User: The target is a phage tail assembly chaperone from Weissella.

Target sequence: MNIKVEQLAKKPFEVKGSVKNLKKTYIFQKEMAQMETLTEDNQGIEVFDAMADMIEKLIDYIDTMLHLTDKQREALEDLEQQEVINIAQYIAMKIMGMDDADIKKALSGEEESDEGLVTPEAE

Starting minibinder: MRREFSPEERRLIRRFIRRSRRRYRRFVRYVSSGGGHDPEDIARFIFRAIALLFAAQLLLFLILRR

Backbone model:
Amino acid sequence: MNIKVEQLAKKPFEVKGSVKNLKKTYIFQKEMAQMETLTEDNQGIEVFDAMADMIEKLIDYIDTMLHLTDKQREALEDLEQQEVINIAQYIAMKIMGMDDADIKKALSGEEESDEGLVTPEAE
Amino acid sequence: MRREFSPEERRLIRRFIRRSRRRYRRFVRYVSSGGGHDPEDIARFIFRAIALLFAAQLLLFLILRR
Repeated sequence: MNIKVEQLAKKPFEVKGSVKNLKKTYIFQKEMAQMETLTEDNQGIEVFDAMADMIEKLIDYIDTMLHLTDKQREALEDLEQQEVINIAQYIAMKIMGMDDADIKKALSGEEESDEGLVTPEAE
Repeated sequence: MRREFSPEERRLIRRFIRRSRRRYRRFVRYVSSGGGHDPEDIARFIFRAIALLFAAQLLLFLILRR
């Protein structure tokens, strides 16, 4: 499948919808979910270390799934936190079976309006 | 390779993810601009919000892929 991340490359990334990649995606999302409870035990400056670890996991997931070059990984690390999260969510949803149209609508949500469409009736 | 989602499932996923992300972004903006919180508390709130965002996404797909 093709995953287009304009922030990292002009050409889409070729990613296989393999069981291996699906497993990596489940594990990544499970690890992110488990991190919610980790901050309850962290105190002081350890919270910032936990945030850095979370961001690194996001970057590592994206790097691993897209097989980034060092230059592309540097470009990824230079993005805003929200964009890194968006890219990670996009890849995960693609791997789990959604197509680009559905994902873009899900990720851009607040900007989308059914009332704003120029096609008032279904053909 | 994976089973394609039905149109209803796709619509549910889109709406759920969009609403979850909108609430997440509002929460982060509120906490970051709310004032009075220590930087550690702000970081903790944001960290938990991100974790919950992915937890909600994972849970949704597990339910639909049953």

Advisor: Every structure and outcome here reflects how a prediction model sees the interface, and none is a laboratory measurement.

User: What does I13W do in the binder's first helix?

Advisor: The starting design has no reliable placement on the target, so I13 has no assignable contacts. The mutant ranks worse. Its placement is also uncertain, leaving the decline unexplained.

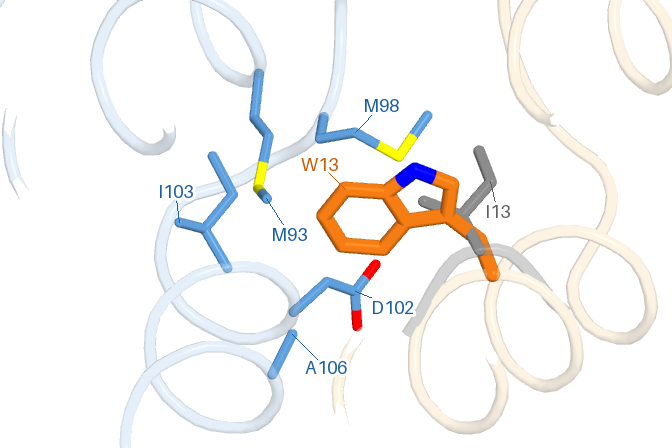
I13W near target M93, M98 and A106, with the old side chain gray, the new one orange and target residues blue. Dashes in these pictures mark polar contacts in a single prediction; a bond that most other predictions lack is treated as absent in the text.

User: And E40S, in helix 2?

Advisor: E40's partners are likewise unknown. The substitution is predicted to be tolerated. S40 rests against target G44 and F48, but the ranking hardly moves, so the starting sequence remains the working design.

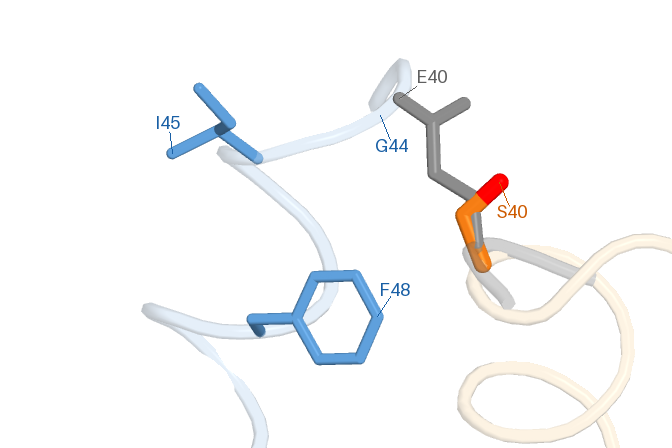
E40S with target G44, I45 and F48.

User: What about F47I in the same helix?

Advisor: F47 has no dependable contacts either. This mutant ranks better and becomes the working design. I47 nestles among target M35, T39, A50, M51 and M54. A compact aliphatic side chain probably fits this methionine-rich helical surface better than an aromatic ring.

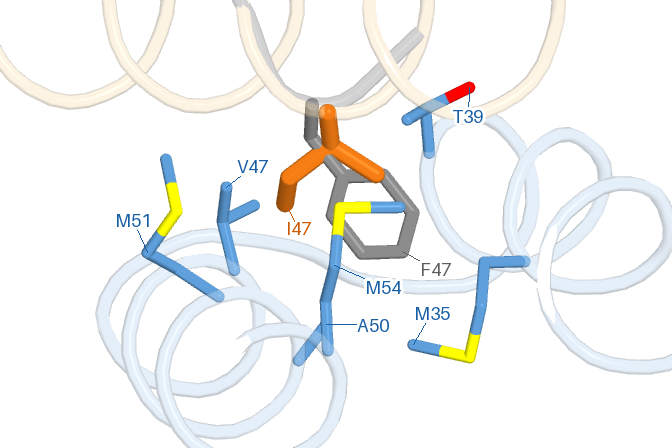
F47I among target M35, T39, A50, M51 and M54.

User: With I47 in place, how does L53N fare?

Advisor: L53, in helix 2, lies against target Q89. The mutant ranks far worse and loses its defined placement. Asparagine is shorter, polar and less favorable in helices, so both packing and helix stability may suffer.

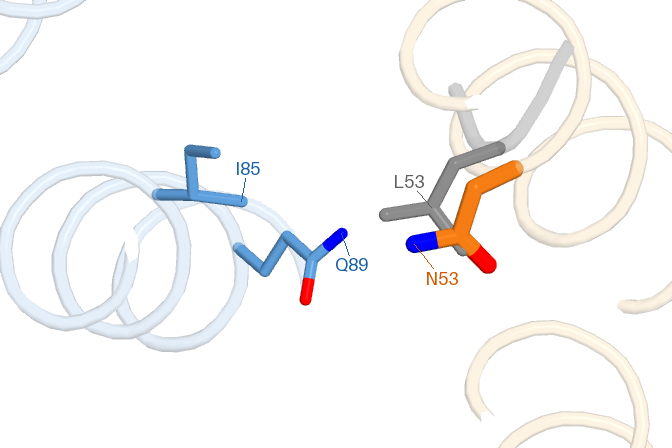
L53N beside target I85 and Q89.

User: What happens with E40R/F61M?

Advisor: Both sit in helix 2, where E40 meets target G44 and F48, and F61 meets target M96. The pair comes out behind in the prediction. No reliable arrangement emerges, and the charge reversal cannot be separated from the loss of the ring.

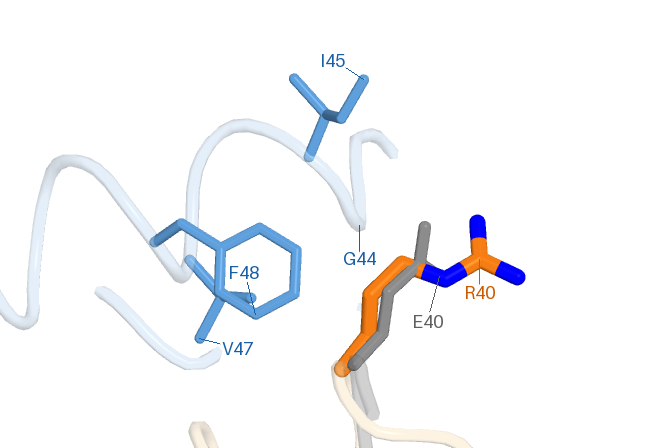
E40R with target G44, V47 and F48.

User: And P39W/F54M, also in helix 2?

Advisor: P39 grazes target F48, while F54 sits among target F28, M32, L58, I85, A88 and Q89. The pair is predicted to be very damaging, leaving the binder without a settled position. Removing the ring from that largely hydrophobic pocket is a plausible cause, though the bulky tryptophan could contribute.

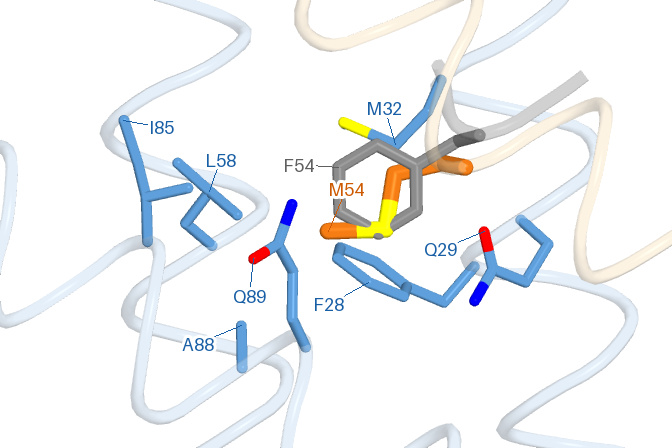
F54M among target F28, M32, L58 and I85.

User: What does F54S do alone?

Advisor: It replaces the same pocket-filling ring, and the mutant ranks far worse. The binder's position again becomes uncertain. This isolates position 54 and suggests that the pocket needs nonpolar bulk, which serine cannot supply.

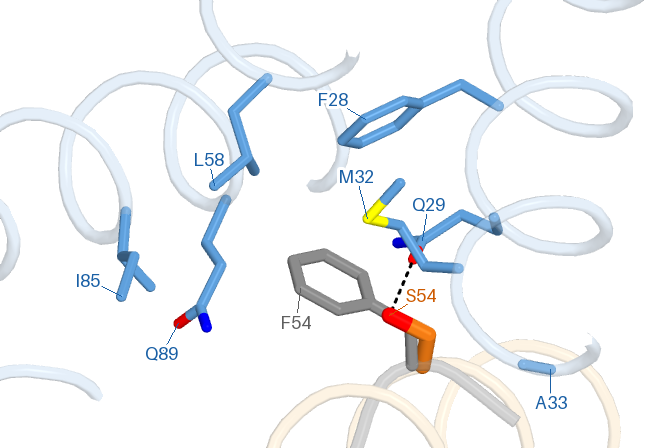
F54S with target F28, M32, L58 and I85.

User: How about R22E/F61Y?

Advisor: R22, in helix 1, has no consistent partner, and F61 leans on target M96. The mutant ranks worse and cannot be placed reliably. Tyrosine's hydroxyl may suit the methionine poorly, or glutamate may repel the target's acidic tail, but neither substitution is isolated.

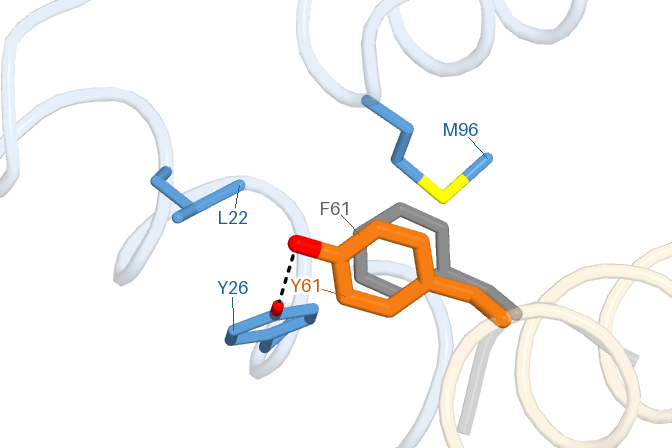
F61Y near target L22, Y26 and M96.

User: What comes of R14F/E40L?

Advisor: R14, in helix 1, contacts target D102, K105 and A106, forming a salt bridge with D102. E40 lies against target G44 and F48. The modelled interaction gets weaker. Two charges give way to hydrophobic groups, but without a trustworthy arrangement the cause stays open.

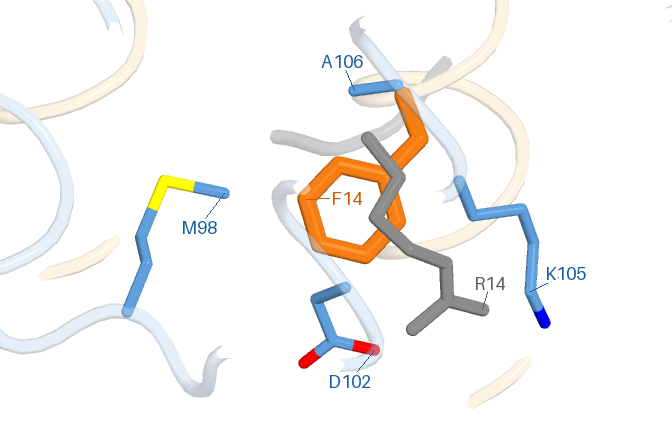
R14F beside target D102, K105 and A106.

User: And R2L/S32R?

Advisor: Neither R2, in the binder's opening loop, nor S32, in helix 1, has a steady partner. The mutant ranks far better, and both substitutions join the working design. L2 packs against target L22 and M96, while R32 only brushes target Q81. Binder M1 picks up target V19, although R14 loses target A106 and binder R48 loses its salt bridge to target E36. A new hydrophobic anchor at L2 is the likeliest explanation, but the gain belongs to the pair.

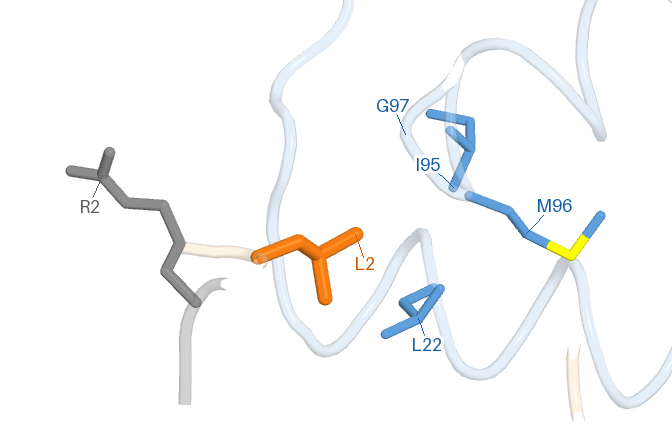
R2L with target L22, I95, M96 and G97.

User: From there, what does R22Q/I50L do?

Advisor: R22 still lacks a regular partner, and I50, in helix 2, touches target M54 and I85. The mutant comes out far behind in the prediction. Q22 skims target G109, L50 adds target M32, and binder R18 gains target A106. However, binder L2, Y24 and L53 lose their respective interactions with target M96, Q82 and Q89. Leucine's different branching may shift the binder, though R22Q could share the blame.

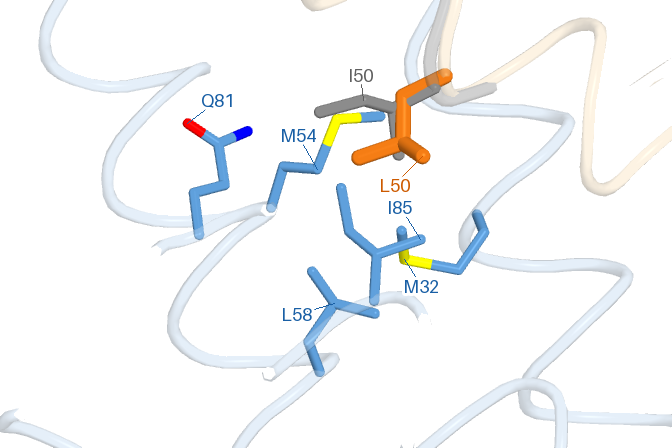
I50L among target M32, M54 and I85.

User: How does R14V/L53Q compare?

Advisor: R14 pairs with target D102 and touches K105, while L53 rests on target Q89. The modelled interaction gets much weaker. V14 contacts target D102, K105 and A106, but Q53 scarcely reaches Q89. Binder R18 and R21 gain contacts along target K105 to L107, yet R21's packing on Q89, Y24's hydrogen bond to target Q82 and M1's contact with target V19 disappear. Like L53N, this suggests that a polar residue at 53 disturbs the packing.

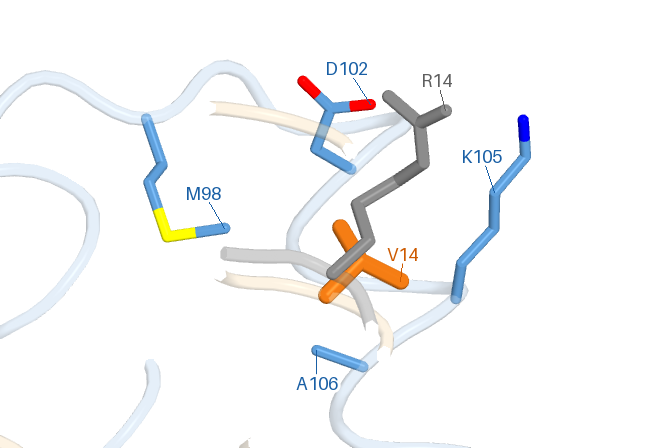
R14V near target D102, K105 and A106.

User: What about L52R?

Advisor: L52, in helix 2, lies against target E36. The substitution is predicted to be advantageous and enters the working design. R52 keeps that contact and adds a salt bridge, so matching the acid with a positive charge probably explains the gain. Binder E40 also trades target F48 for V47 and a hydrogen bond to the backbone of target G44.

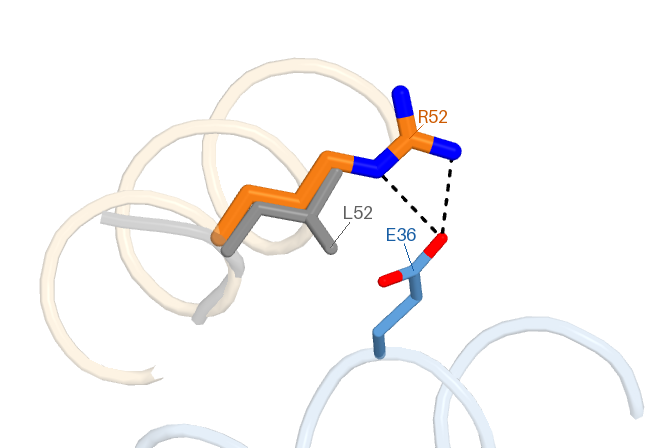
L52R beside target E36.

User: And M1S/R14V?

Advisor: M1, at the binder's tip, lightly touches target G17 and V19. R14 forms its salt bridge with target D102 but also sits close to the positive target K105. The pair comes out ahead in the prediction and is carried forward. S1 has no steady partner, while V14 packs against both D102 and K105. Relieving repulsion may outweigh losing the salt bridge, although M1S could contribute. The result also points toward L53Q as the problem in R14V/L53Q.

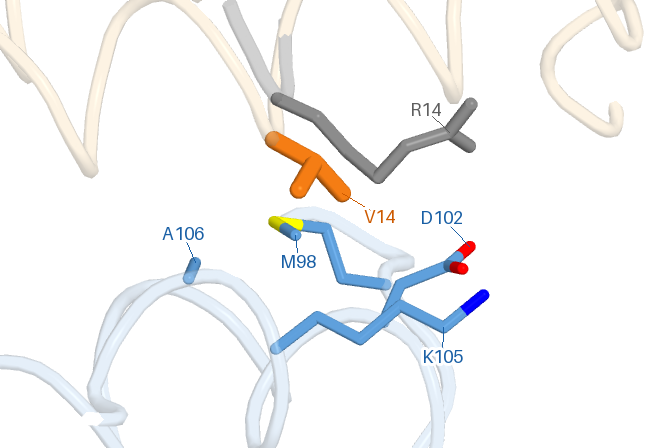
R14V with target M98, D102, K105 and A106.

User: What does R22Q do by itself?

Advisor: In the current working design, R22 forms salt bridges with target E111 and D114. The mutant ranks about the same and is not kept. Q22 touches E111 without either bridge, suggesting that these pairings with a probably flexible tail add little. That makes I50L the likelier culprit in R22Q/I50L, though the background differs.

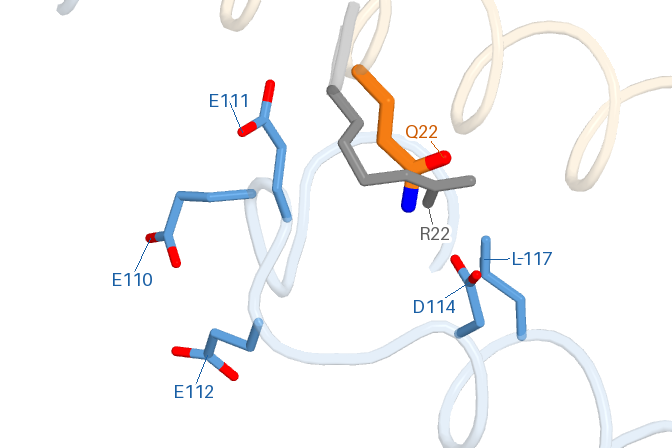
R22Q near target E110, E111 and D114.

User: And R22N?

Advisor: It replaces the same arginine that pairs with target E111 and D114. The prediction comes out about level, so R22 stays. N22 only grazes target G109 and E110, again suggesting that these tail contacts matter little.

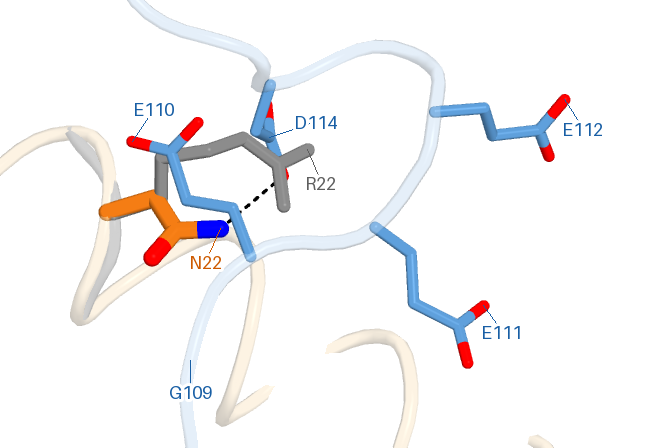
R22N near target G109, E110 and E111.

User: How does I13W fare in this background?

Advisor: I13 now rests on target M98. The mutant ranks worse, so isoleucine stays. W13 reaches target M93 as well as M98, and binder F5 and Q57 gain contacts with target methionines. However, binder F61 loses M93 and M98, and R21 loses its hydrogen bond to the backbone of target L107. The large ring may crowd out neighbors that already fit.

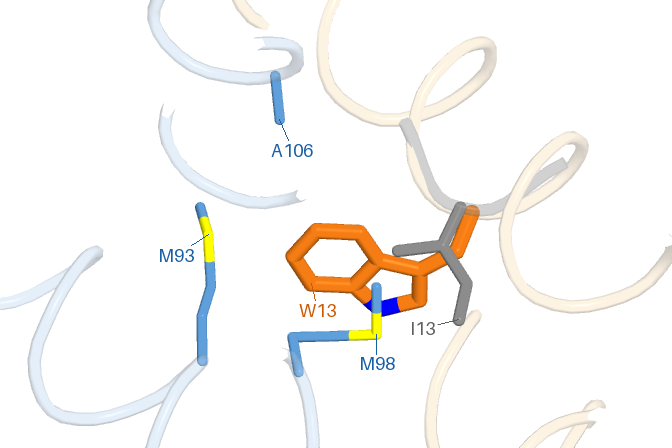
I13W with target M93, M98 and A106.

User: Which design ranks best overall, and what does this target want?

Advisor: The best carries M1S/R2L/R14V/S32R/F47I/L52R. It ranks far better than the start and has a confidently predicted interface.

Its sequence: SLREFSPEERRLIVRFIRRSRRRYRRFVRYVRSGGGHDPEDIARFIIRAIARLFAAQLLLFLILRR

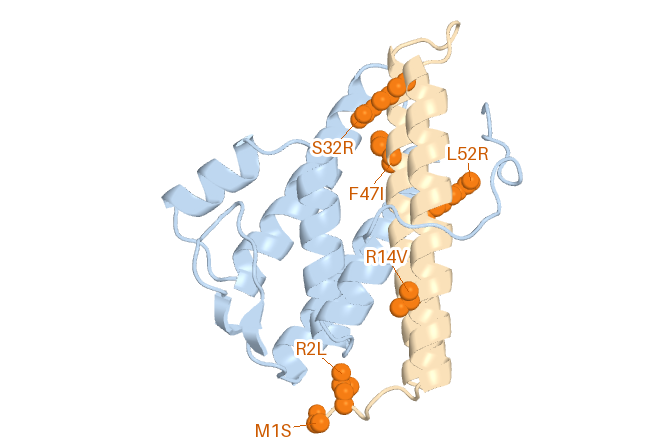
The whole final complex, with the target pale blue, the binder pale orange and side chains that differ from the start as orange spheres.

The predictions favor a closely fitted hydrophobic face on helix 2. This means isoleucine at 47 against target M35, M51 and M54, probably isoleucine at 50, leucine at 53 against target Q89, and phenylalanine at 54 in the pocket around target F28, M32 and L58. Binder L2, I13 and F61 extend the nonpolar packing across the patch formed by target L22, M93, M96 and M98.

Around that core, they favor arginine at 52 opposite target E36, and possibly a small neutral residue at 14 beside target K105. Binder R21 and Y24 supply hydrogen bonds that appear worth preserving, while position 22 accepts arginine, glutamine or asparagine. They disfavor polar replacements at 53 and 54, aromatic bulk at 13 and 47, and added contacts that come at the expense of the existing fit.